# Side-chain swaps in a nanobody against a bacterial winged helix-turn-helix regulator

This site asks a binder to cover exposed tryptophans and aliphatic side chains while accommodating the lysines, arginine and serines among them, across both loops and helices. The target is a bacterial winged helix-turn-helix transcriptional regulator, and the binder is a 123-residue nanobody. All structures and binding effects here are model predictions, and experiments might show something different.

Target sequence: MDINTKNKWGDKWGDKILSKSQIKVLAEIRNNPNITISQLAVVCNLGRTTIDRSISKLKEMGYIKRVGANKNGYWEIIK

Starting nanobody: QVQLQESGGGLVQAGGSLRLSCAASGRTDDLNIMGWFRQAPGKEREFVTAIDKFGIPINYADSVKGRFTISRDNAKNTAYLQMNSLKPEDTAVYYCAGITALSDGGGRPSVYWGQGTQVTVSS

Predicted structure:
Amino acid sequence: MDINTKNKWGDKWGDKILSKSQIKVLAEIRNNPNITISQLAVVCNLGRTTIDRSISKLKEMGYIKRVGANKNGYWEIIK
Amino acid sequence: QVQLQESGGGLVQAGGSLRLSCAASGRTDDLNIMGWFRQAPGKEREFVTAIDKFGIPINYADSVKGRFTISRDNAKNTAYLQMNSLKPEDTAVYYCAGITALSDGGGRPSVYWGQGTQVTVSS
Repeated sequence: MDINTKNKWGDKWGDKILSKSQIKVLAEIRNNPNITISQLAVVCNLGRTTIDRSISKLKEMGYIKRVGANKNGYWEIIK
Repeated sequence: QVQLQESGGGLVQAGGSLRLSCAASGRTDDLNIMGWFRQAPGKEREFVTAIDKFGIPINYADSVKGRFTISRDNAKNTAYLQMNSLKPEDTAVYYCAGITALSDGGGRPSVYWGQGTQVTVSS
């Protein structure tokens, strides 16, 4: 497949491609919707900034949303 | 470092069904999105459908909505395309594609292709 064919089709899934960190974070949230940011940092072995950016992107892409207050809320899995 | 192998193509009557499989091997932990494309004779390859790592379909081409269903079995590293209510215009070589996750430092994902499987739908 030539490079022009690859570039032509990037629009079909370009904004749907997750990074390795985003995949780890989403997988852990799906496994435990009550997981906290601190727990995510530990189980994913990622820094807090990477966790925050991953969550922001996952919300933007419509995979998750926060339900309730930060201290007593949980993650709703949208897709 | 990822190999994709399609199977399940063949000749089928219009109105019939086929199920295509795409088995991935090699460094499959890096695969994020798997998808199906097709190419009819004399035409450009076109997108059919794709599915994310969590088994959620991303998109379907308008021409196949309601008739085709993509699914994925991560334990087997295999994506499936269930094709129902087949029409002669579905005749094409069907290609599996796989897209890796982005590195955390950015850059372009890798795209892997299978060799294709022929689907022929007779009137």

Residues are numbered sequentially along each chain, without an antibody numbering scheme. Every swap is in the binder, and each candidate is compared with the baseline, the best design so far.

## P109->A and V111->E

In CDR3, P109 rests against target I17, while V111 has no persistent partner. With both swapped, predicted binding is essentially unchanged. A109 only grazes I17 and E111 meets target W9, so a small loss may offset a small gain. Neither swap is kept.

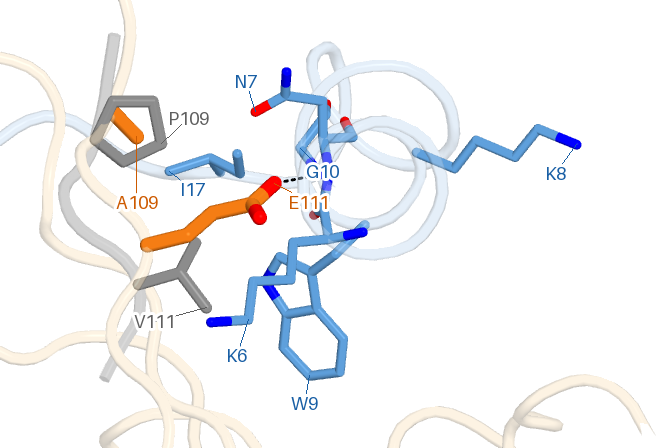
P109->A and V111->E near target W9 and I17, with old side chains in gray, new ones in orange and target residues in blue. Here and below, any dashes link polar atoms that lie close in one sampled model; a bond that most other predictions lack is treated as absent in the text.

## G35->D

G35 in CDR1 makes no lasting target contact. The aspartate candidate underperforms in silico and is dropped. Its placement is unreliable, so the cause is uncertain, but a charge may be poorly accommodated near the hydrophobic ring of target W13.

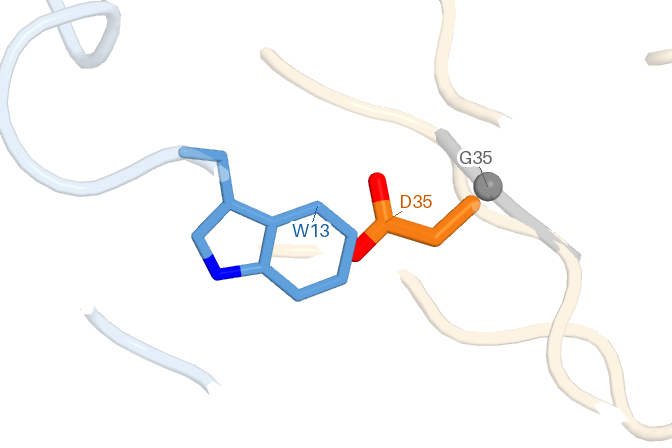
G35->D, laid onto the baseline pose, with target W13.

## I99->V

I99 in CDR3 lies against target W13 and I17. Shortening it is predicted to be harmless. Valine reaches both partners, suggesting that the extra carbon is dispensable here. Without a gain, the baseline stands.

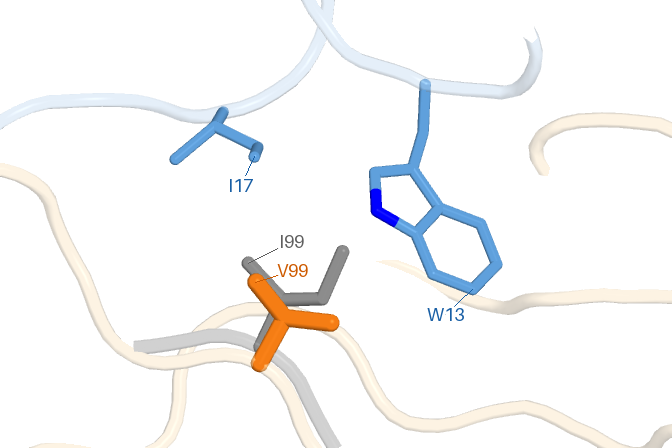
I99->V with target W13 and I17.

## G35->S and F54->Y

G35 has no regular partner, whereas F54 in CDR2 covers target L26, A27 and R30. Predicted binding stays about level, and the pair is not adopted. S35 brushes target W13, and Y54 keeps L26 and R30 but trades A27 for L18 and Y63. The contacts seem to be redistributed with little net benefit.

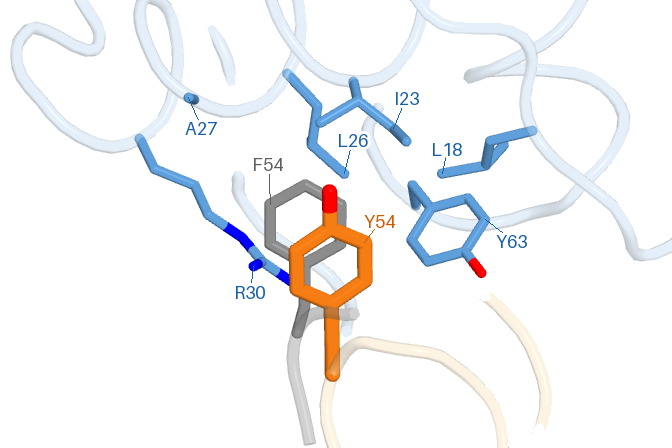
F54->Y among target L18, L26, A27, R30 and Y63.

## P109->S

Serine replaces the CDR3 proline that touches target I17. This candidate performs much like the baseline in silico and is set aside. S109 only skims target I3 and I17. As with alanine, weakening the I17 contact appears to cost little.

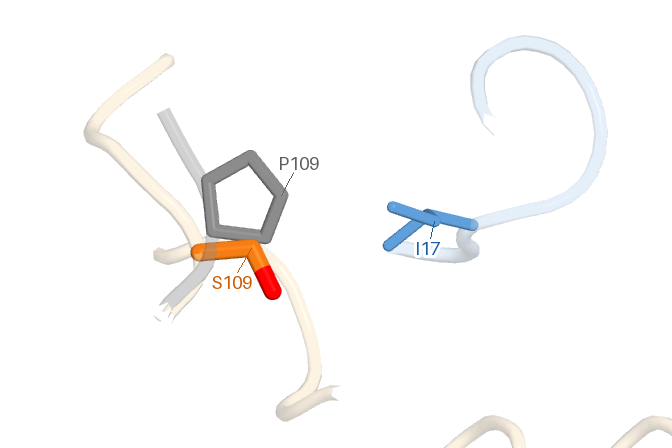
P109->S beside target I17.

## D52->S and I58->L

In CDR2, D52 hydrogen-bonds to target Y63 and I58 leans on target K16. The pair is predicted to be roughly harmless, and the baseline stays. The candidate has no dependable modelled pose, so contacts cannot explain the result.

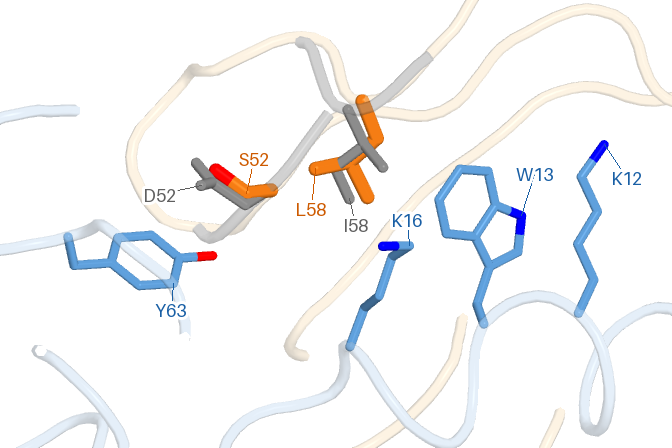
D52->S and I58->L with target K12, W13, K16 and Y63.

## F54->E and D104->M

F54 covers target L26, A27 and R30, while D104 in CDR3 hydrogen-bonds to target S19 and S21, including the S21 backbone. Predicted binding is reduced, and both swaps are discarded. No trustworthy pose emerges. Putting a charge on a largely nonpolar patch and removing a hydrogen-bonding carboxylate could each be responsible.

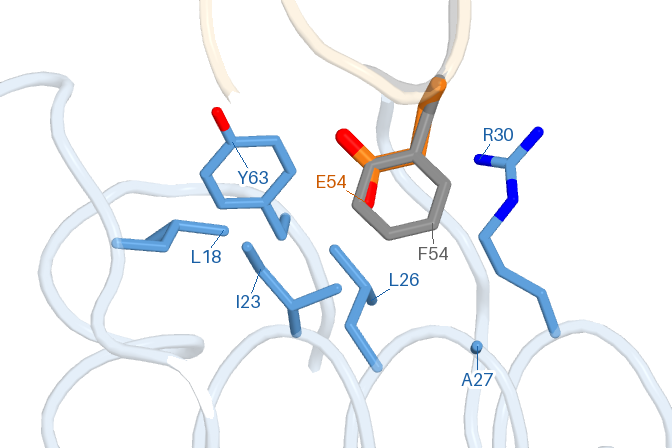
F54->E, laid onto the baseline pose, with target L26, A27 and R30.

## D52->Y and D104->S

These swaps remove the aspartates that bond to target Y63 and to target S19 and S21, respectively. The combination is predicted to be harmful and is rejected. Again the pose is uncertain. Both candidates lacking D104 fall behind, which suggests that its hydrogen bonds matter, although the bulk of Y52 could also be at fault.

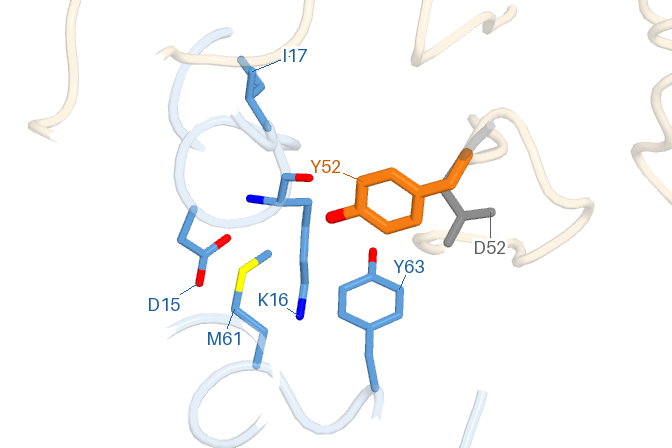
D52->Y, laid onto the baseline pose, with target K16, I17 and Y63.

## K53->Y and I56->V

In CDR2, K53 only grazes target I23, and I56 sits against target K79. This candidate outperforms the baseline in silico and replaces it. Y53 now rests on I23, while V56 keeps K79. An aromatic ring plausibly covers isoleucine better than a charged, flexible lysine does, but the two effects are not separated.

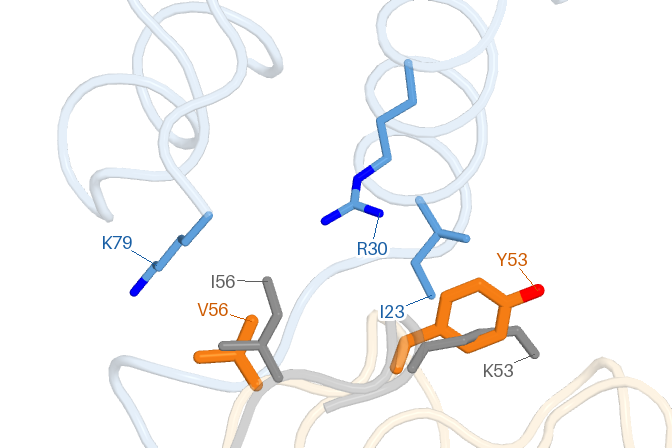
K53->Y and I56->V with target I23, R30 and K79.

## P57->N

P57 in CDR2 has no stable contact with the target. With asparagine, predicted binding is greatly improved, and the swap enters the baseline. N57 settles against target W13 and K16. Elsewhere, binder A50, V56 and L102 gain target W9, Y63 and L18, respectively. Binder I33 leaves K16, F47 leaves W13, and D52 loses its hydrogen bond to Y63. Removing the proline ring may let the loop reseat, with the amide side chain filling the space beside W13 and K16.

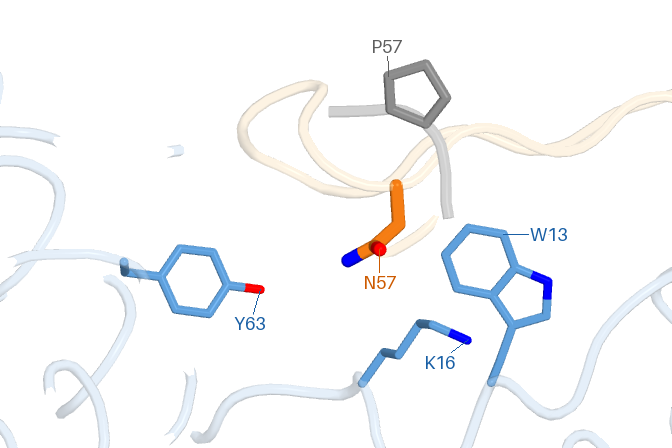
P57->N with target W13, K16 and Y63.

## D30->W and V56->Y

D30 in CDR1 forms a salt bridge with target K20, and V56 touches target Y63 and K79. The candidate underperforms by a wide margin in silico and is not retained. W30 hardly reaches K20, and binder A101 also loses that lysine. Y56 keeps its partners, adds target I77 and hydrogen-bonds to target R30. The lost charge pair may outweigh these additions, or the larger ring may disturb the fit.

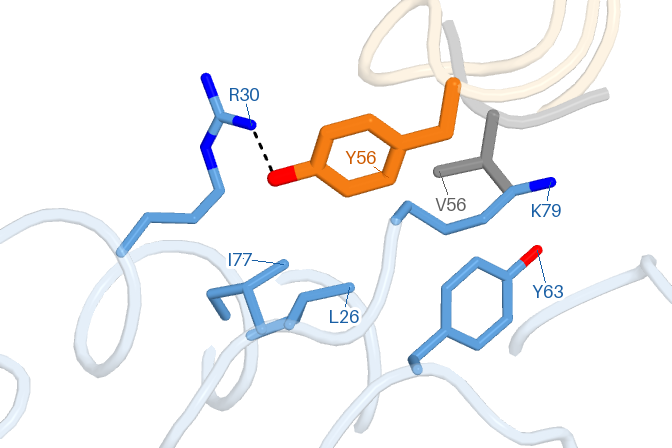
V56->Y among target R30, Y63, I77 and K79.

## V56->I and N57->S

V56 contacts target Y63 and K79, and N57 contacts target W13 and K16. Together the swaps are predicted to be harmful, so both baseline residues remain. I56 holds the same partners, but S57 retains only W13. Serine may be too short to reach K16, which would suggest that position 57 needs more than freedom from proline. A cost from isoleucine cannot be excluded.

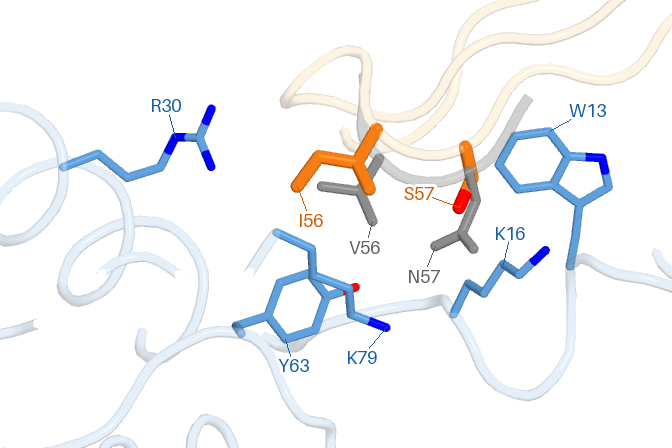
V56->I and N57->S with target W13, K16, Y63 and K79.

## R108->L

R108 in CDR3 hydrogen-bonds to target N7 in the starting design but has no consistent partner in the current baseline. Leucine leaves predicted binding about the same and is not taken up. It finds no partner either, so this side chain probably contributes little.

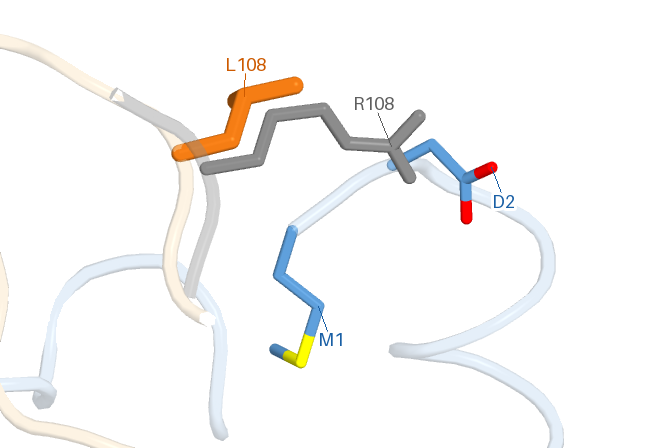
R108->L with target M1 and D2.

## S103->P and V111->E

In CDR3, S103 makes no sustained contact, while V111 lightly touches target M1, I3 and W9. The pair is predicted to be helpful and becomes part of the baseline. E111 forms a salt bridge with target K8, hydrogen-bonds to W9 and lies against M1 and W9, while binder W113 loses M1. P103 has no partner but may stiffen the loop. The earlier candidate carrying E111 shows neither this salt bridge nor a gain, so the benefit may depend on the changed surroundings or on the proline.

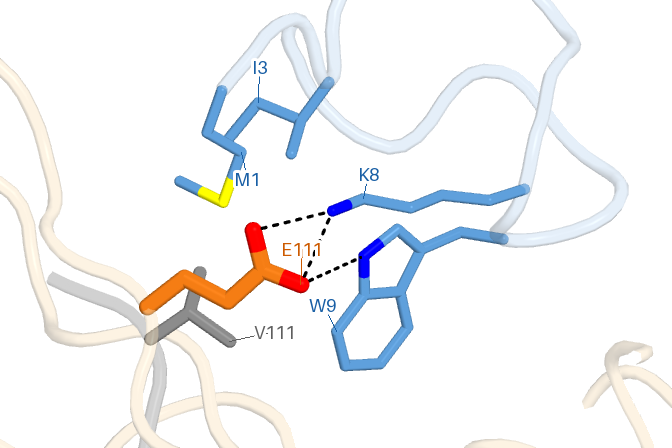
V111->E with target M1, I3, K8 and W9.

## F54->Y and I58->M

F54 now spans target L18, I23, L26, A27 and R30, and I58 just brushes target W13. Predicted binding is sharply reduced, and the baseline holds. Y54 gains target Y63 but gives up L18, I23 and A27, while M58 makes a backbone hydrogen bond to target K12. Binder D29 loses its salt bridge to K20, and binder F47 and N59 leave target G10. Since Y54 is tolerated in an earlier candidate, its hydroxyl may be costly only in this arrangement, or M58 may drive the shift.

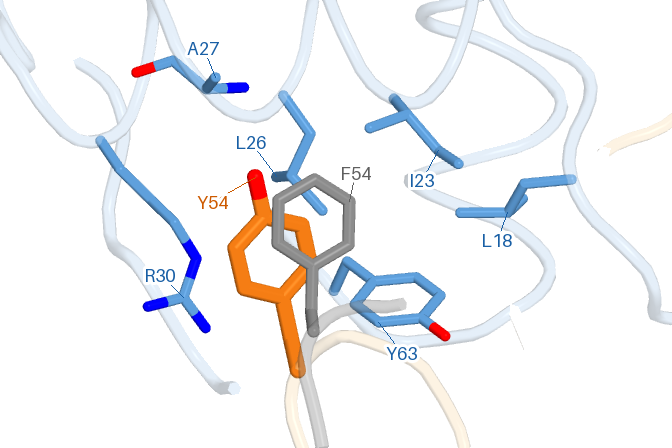
F54->Y among target L18, I23, L26, A27, R30 and Y63.

## G35->A and I99->G

G35 makes glancing contact with target W9, and I99 now sits against target M1, I3 and W9. This candidate underperforms in silico and is left behind. A35 meets W9, but G99 loses M1 and I3 and scarcely reaches W9. Binder A50 also loses W9, and F47 and N59 lose target G10. Unlike valine earlier, glycine removes the whole side chain and probably leaves a hydrophobic gap, though A35 may contribute.

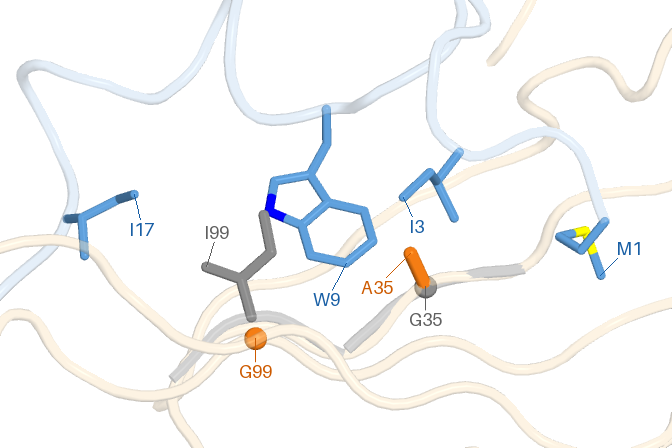
G35->A and I99->G with target M1, I3, W9 and I17.

## The final design

The best design carries K53->Y, I56->V, P57->N, S103->P and V111->E. It far outperforms the starting nanobody in silico, and its interface is modelled with confidence.

Final nanobody: QVQLQESGGGLVQAGGSLRLSCAASGRTDDLNIMGWFRQAPGKEREFVTAIDYFGVNINYADSVKGRFTISRDNAKNTAYLQMNSLKPEDTAVYYCAGITALPDGGGRPSEYWGQGTQVTVSS

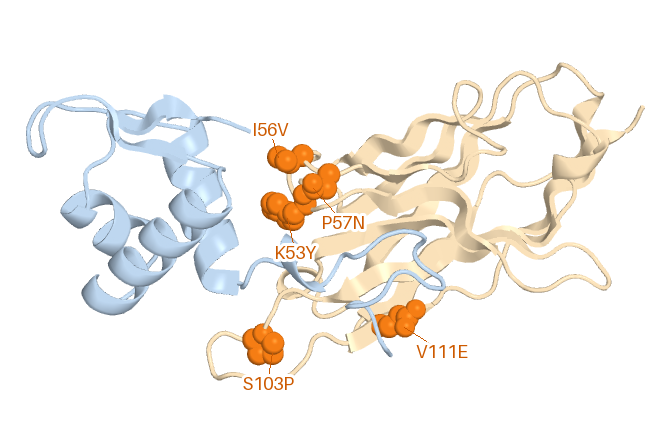
The whole final complex, with the target in pale blue, the binder in pale orange and side chains that differ from the start as orange spheres.

## What this target wants from a binder

The predictions favor nonpolar cover for target W9, W13 and I17, shared among binder I33, F37, F47, A50, I99 and L102, with L102 also making backbone hydrogen bonds to target L18 and K20. The helical patch from target I23 to R30 suits aromatic rings, with tyrosine at binder position 53 and phenylalanine at 54. Asparagine at 57, against target W13 and K16, has the clearest individual support, alongside a compact valine at 56.

Acidic side chains are favored where they have polar partners: binder D29 and D30 with target K20, E111 with target K8, and D104 with target S19 and S21. Positions 108 and 109 appear permissive.

The predictions argue against aspartate at 35 and proline at 57. Less certainly, because the evidence comes from paired swaps, they disfavor replacing D30, F54 or D104, shortening N57, enlarging V56 and stripping the side chain from position 99.